An arginine on one of its helices marks this site on large ribosomal subunit protein uL1 from Lactobacillus delbrueckii subsp. bulgaricus. Around it lie glycines, prolines, methionines and more positively charged side chains.

The target sequence: MPKHGKKYVEAAKKVDSNKLYSVEDAIKLVKETSYANFDASVEVSYNLSVDPKQADQQIRGSIVLPNGTGKSVKVIVFAEGPQAEAAKAAGADEVGADDLVEKVQNGYLDFDVVIATPMMMAKVGRLGRVLGPKGLMPNPKTGTVTMDTAKAVQNVKAGQVEYRVDRQASIHTAIGKVSFTEEQLTENFRALQNAILRAKPASAKGQYIKSCAVAATFGPGIKLDPIALMA

The starting design, a 70-residue minibinder: ELSVEEGEALVAQYKQNIAELIQLARELAEEGDTEFNRELIETLIEAIMMMKEFIEQLYVMIEEAKRRDQ

Predicted structure:
């Protein structure tokens, strides 16, 4: 009854499951233990001391990673008038209003990020059943519902990532690719870590970061010291 | 530079949009208390709050435009 294949088992032998690694050592090890035959994503997972059922303890936001994500991002923008022109000038892959709403309703989903002006949200909100399950629904807390569409496009193209606590009080966020340098991944991790610390709800009880791990898409999880991350 | 007439038209548009978002949130609440519906309702509420802030800014700009028209 094996849960893991041979490649995973061999990679996992390089990781001490009883050890909490420093950020630098964990990033070095995640690159060494990635066994995918493609440039895998590096993901950070947090478990936090929050109650996600409490509105004031929900965490949702975004941060632009200093070294980007390694992904080419297709951005669509729901806007009219000057905000539509600003989005086009900033490099949005598609900009539209009622025509784009209808296109998405009819099955157009070949994009990675949705930005919308508040004026468009009445129509974009009705796309929630299409966009929501894929995590594509724009939100003011992540800067994807905004009047400043040019800045939103620029941020997303520059490597903005979103973070959000789930029902298990966990956050899962990509910080780059295995091909990134150790320094690039460390800088991206530190940017995310700082954002998570700033997002701490006043009502959170106990040790805020209960656990933290980093992993490549195909590779073992590597545990970090949550107390050191809060220093 | 925003005229009084342009500002008042934008306020009316934002108020109409807010009414539509409130109606969509009610429809989602009537479907039932699912995680999906709660998340979408939260997003709509945040957008409504943003639009209310824009309306307040527009009222300031309209008052400035009224003084310019004197």

Every structure and binding change described here is a computer prediction rather than an experimental observation. Each variant is built on the incumbent, the best design so far, and compared with it. Swaps are always in the binder, which meets the site with two helices, and residues numbered above 70 always belong to the target.

What does Q13E/F54V do? It is predicted to be neutral, so the start remains the incumbent. Gln13, on the first helix, rests against Met119, whereas Glu13 sits near the like-charged Glu80. On the second helix, shrinking Phe54 to valine nearly removes its contact with Met147. These losses appear tolerable.

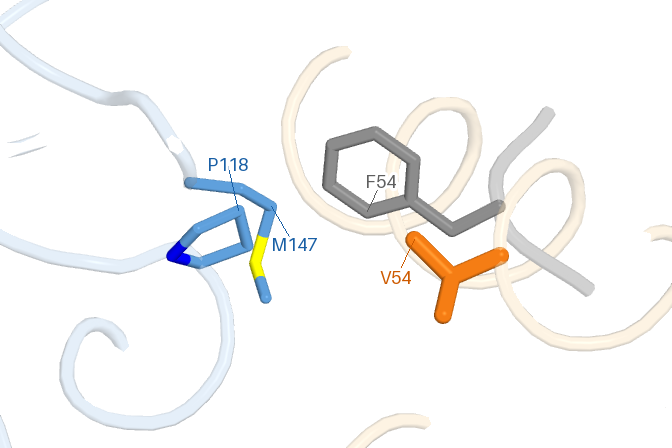
F54V near Pro118 and Met147, with the old side chain in gray, the new one in orange and target residues in blue. Throughout, dashed lines are the polar contacts of just the one model drawn; some don't hold up in repeat predictions, and the text doesn't count them.

How does E20V/L40N/F54L fare? Predicted binding is essentially unchanged, and the swaps are dropped. Val20 settles against Ala122, Asn40 hydrogen-bonds to the Gly128 backbone, and position 54 moves from Met147 to Pro118. Binder residues Glu27 and Glu35 lose their salt bridges, which may offset the gains.

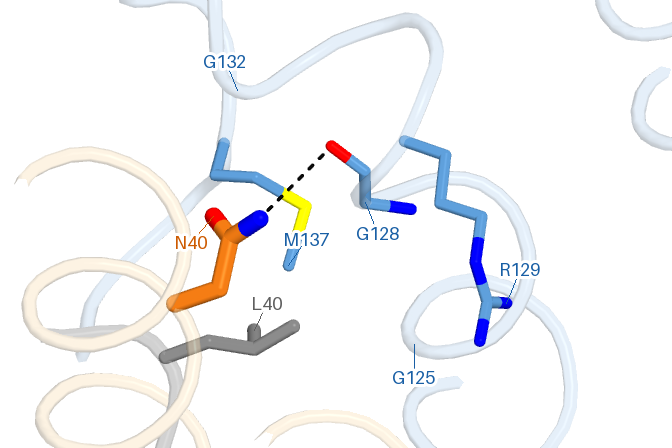
L40N with target Gly125, Gly128, Arg129, Gly132 and Met137.

What about L24E/T43M? This pair is also predicted to be neutral and is not kept. Leu24 lies across Gly125 and Arg126, the helical arginine; glutamate leaves the glycine but pairs with the arginine's charge. Met43 trades threonine's hydrogen bond to Asn139 for packing against Met137, Asn139 and Pro140, plausibly an even exchange.

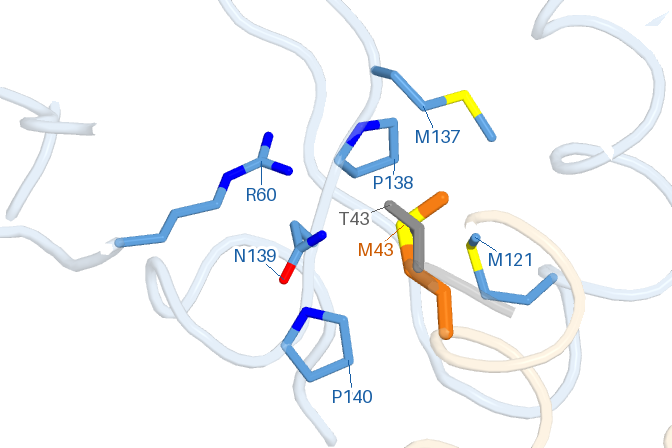
T43M with target residues including Met137, Asn139 and Pro140.

What happens with Y14T/E35D? Computed binding goes up sharply, making this the incumbent. Tyr14 leans on Met119, while the smaller threonine makes no lasting target contact. Asp35 keeps the salt bridge to Arg167 without glutamate's packing against it. The contacts do not explain the gain, and neither swap can be credited alone.

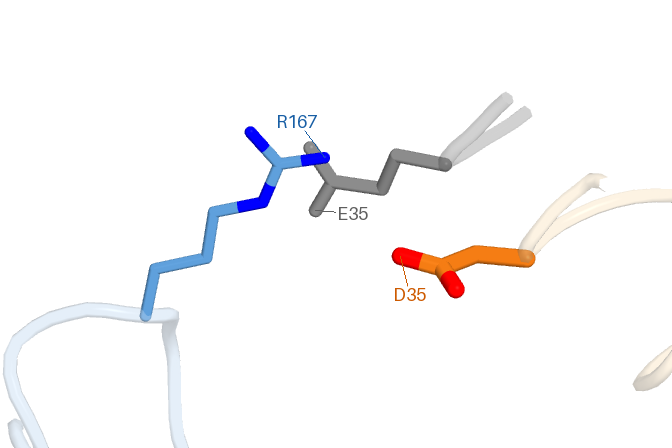
E35D beside target Arg167.

How does L21Y/A47M/F54V compare? It is far inferior by the score and is discarded. In the incumbent, Leu21 touches Met121 and Ala122, Ala47 sits against Pro118, and Phe54 meets Met119 and Met147. The variant cannot be placed reliably on the target, so crowding by the larger residues at 21 and 47 is only a guess.

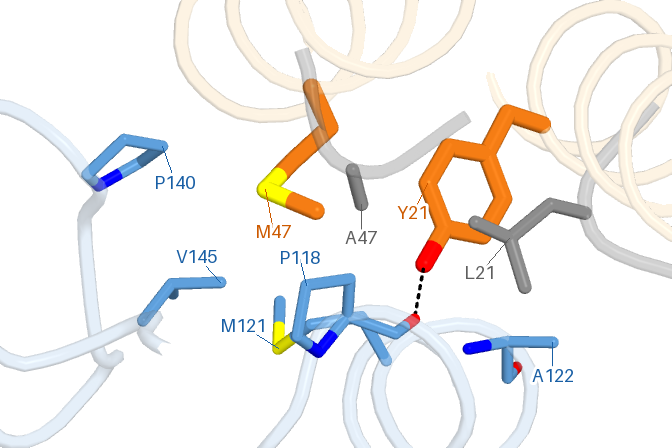
L21Y and A47M with target Pro118, Met121, Ala122, Pro140 and Val145.

What comes of L24E/E27D/A47W? Predicted binding is greatly reduced, and the incumbent stands. Trp47 reaches Met121, Val124, Gly125, Met137 and Pro138, hydrogen-bonding to that proline's backbone, but the binder shifts. Glu24 only grazes the target, and Asp27 loses the salt bridge to Arg126. Tryptophan may be making its contacts at the expense of the overall fit.

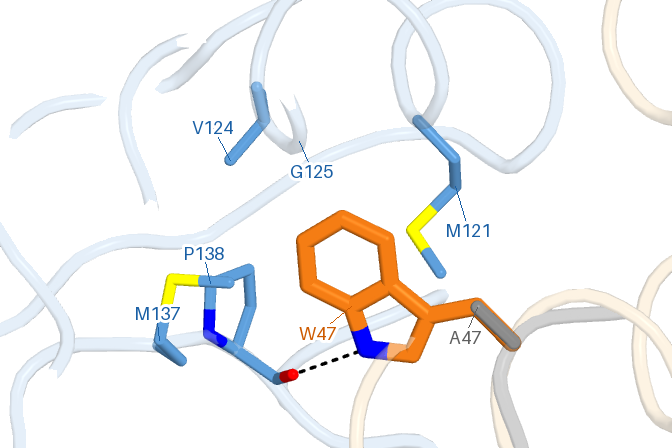
A47W with target Met121, Val124, Gly125, Met137 and Pro138, the old binder overlaid on the new pose.

And L24E/E27N/T43L? This set is predicted to be strongly deleterious and is left behind. Glu24 pairs with Arg126, while uncharged Asn27 hardly reaches it. Leu43 adds packing on Met121 but has no hydroxyl to bond with Asn139. Since L24E and a nonpolar residue at 43 were tolerated together earlier, suspicion falls on E27N or on leucine's branched shape.

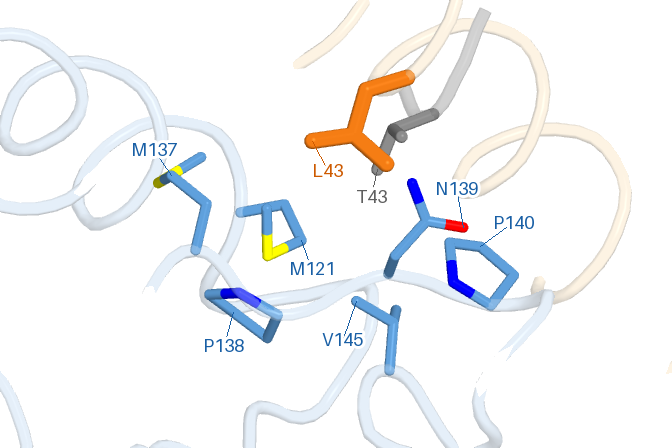
T43L with target residues including Met121, Asn139 and Pro140.

Where does D35A/E46Y land? Predicted binding is about unchanged, so the incumbent stays. Alanine gives up the salt bridge to Arg167, and Tyr46 rests on Pro140 as glutamate did. The charge at 35 seems dispensable, although a new bridge between binder Glu31 and Arg129 may compensate.

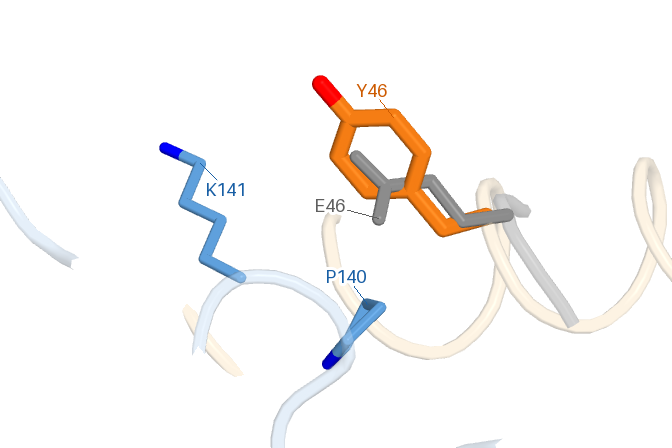
E46Y beside target Pro140 and Lys141.

What is the effect of E20I/L21V/L24D? Computed binding goes down, and the variant is set aside. Ile20 gains packing on Ala122, but Val21 no longer reaches Met121. Asp24 pairs with Arg126 while giving up leucine's contacts with Ala122 and Gly125, and binder Glu27 loses its own bridge to that arginine. The acid may merely replace an existing charge pair while uncovering a surface that suits leucine.

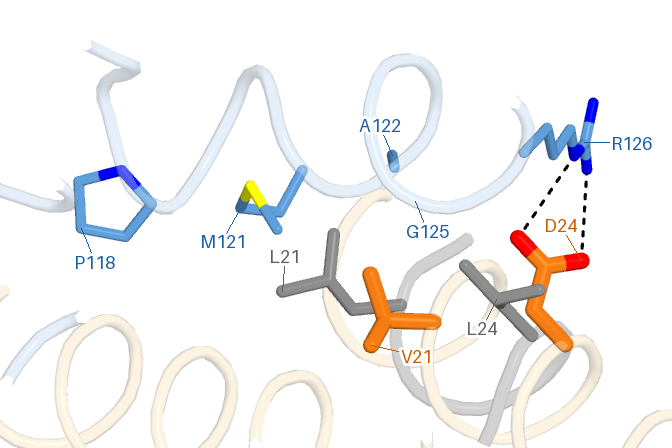
L24D and L21V with target Pro118, Met121, Ala122, Gly125 and Arg126.

How about N17D/E39D/E46T? Predicted binding is slightly improved, and all three swaps carry forward. Asp17 touches Met119 less than asparagine did. Asp39 keeps the salt bridge to Arg164 but loses the one to target Arg60, and Thr46 stays on Pro140. Nothing in these contacts clearly accounts for the small gain.

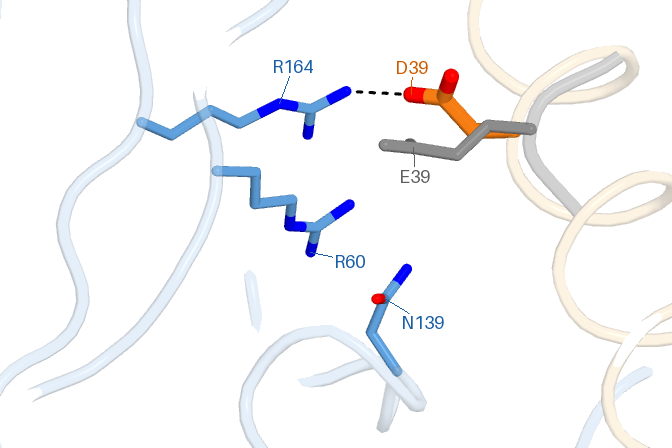
E39D with target Arg60, Asn139 and Arg164.

What does E27Y/F36Y bring? Computed binding goes down steeply, so neither swap is kept. Tyr36 preserves phenylalanine's packing on Gly128 and Gly132 and adds a hydrogen bond to the Gly128 backbone. Tyr27 lets go of Arg126, while binder Glu42 and Leu44 lose Lys141 and Met121, respectively. The missing charge at 27 is a plausible cause, though the added hydroxyl at 36 could also disturb the fit.

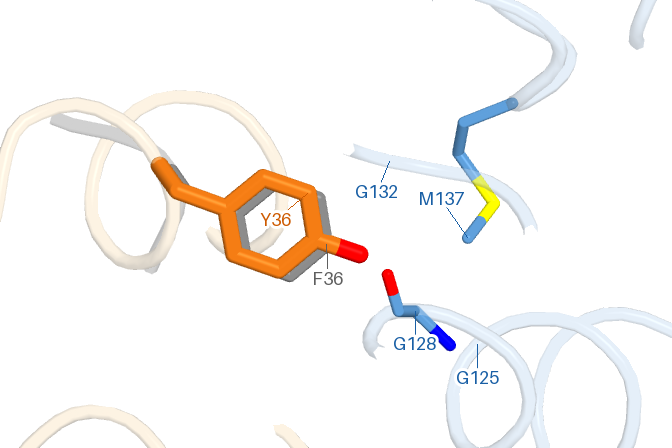
F36Y with target Gly125, Gly128, Gly132 and Met137.

How does L21Y/M51T turn out? It is predicted to be strongly deleterious, and the incumbent holds. Leu21 and Met51 together cover Pro118, Met119, Met121 and Ala122, and with both replaced, no trustworthy bound arrangement emerges. Both variants containing Tyr21 behave this way, suggesting that the ring is too large, though neither tests it alone.

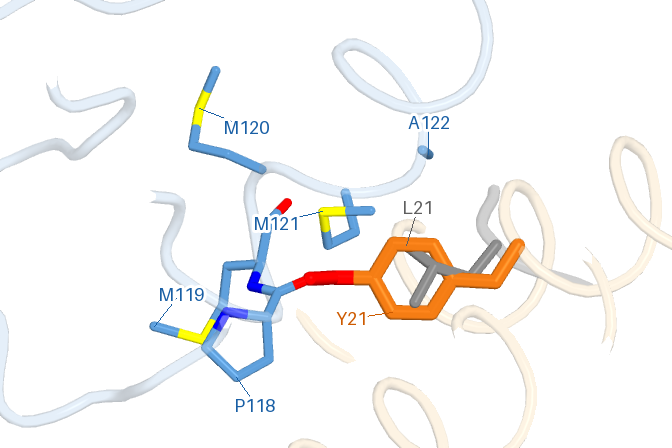
L21Y with target residues Pro118 through Ala122.

What follows from E27Q/T43F/M50I? Predicted binding is greatly reduced, and the swaps are dropped. They remove the charge facing Arg126, put a bulky ring where threonine bonds to Asn139, and replace the flexible methionine lying on Pro118, Pro140 and Val145. Any of these could matter, but the modelled placement is too uncertain to say which.

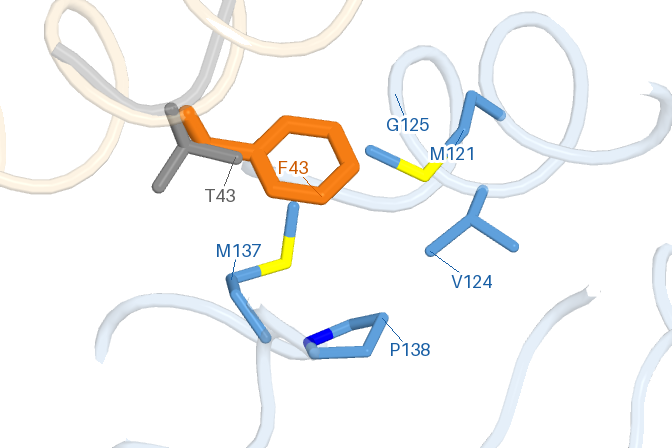
T43F with target Met121, Val124, Gly125, Met137 and Pro138, the old binder overlaid on the new pose.

Where does L21S/F54V rank? It is superior by the score and becomes the incumbent. Ser21 leaves Met121 and only brushes Ala122, while Val54 keeps Met147 but not Met119. Elsewhere, binder Ala47 now meets Met121, and Phe36 reaches Met137. Smaller side chains may let the second helix settle closer, though the credit belongs to the pair.

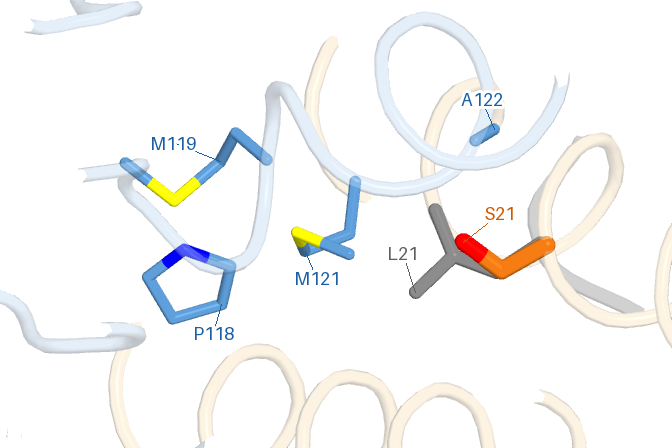
L21S with target Pro118, Met119, Met121 and Ala122.

That variant is the best of the series. It carries Y14T/N17D/L21S/E35D/E39D/E46T/F54V, its predicted binding is greatly improved over the start, and its interface is modelled with confidence.

Its sequence: ELSVEEGEALVAQTKQDIAESIQLARELAEEGDTDFNRDLIETLITAIMMMKEVIEQLYVMIEEAKRRDQ

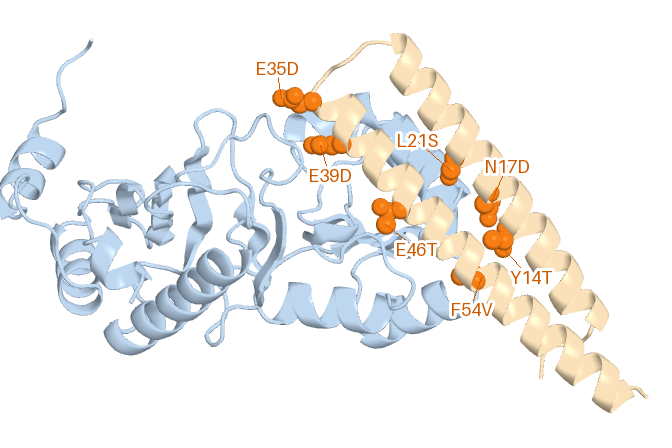
The whole final complex, with the target in pale blue, the binder in pale orange and side chains that differ from the start as orange spheres.

For this target, the predictions favor a closely fitting nonpolar core bordered by acids. In the best design, Leu24 covers Ala122, Gly125 and Arg126. Phe36 and Leu40 lie against Met137 and the target's helical glycines, whose lack of side chains allows a close approach. Leu44, Ala47, Met50, Met51 and Val54 meet the hydrophobic patch of Pro118, Met119, Met121, Val145 and Met147, while Thr43 supplies a compact hydrogen-bonding partner for Asn139.

Around that core, Glu27 pairs with Arg126, Asp35 with Arg167, and Asp39 with Arg164 and, in the final model, target Arg60 again. Glutamate at 27 looks most worth keeping: every variant replacing it ranks far lower, although each carries other swaps and one neutral variant loses its bridge. Positions 35, 46 and 54 appear more forgiving.

The predictions also favor restraint in size, with small residues at 14, 21 and 47. They argue against tyrosine at 21, methionine or tryptophan at 47, and leucine or phenylalanine at 43, and they show no advantage for an acid at 24. All of these preferences are inferred from combined swaps, but together they suggest that overall fit matters more here than extra contacts from any one side chain.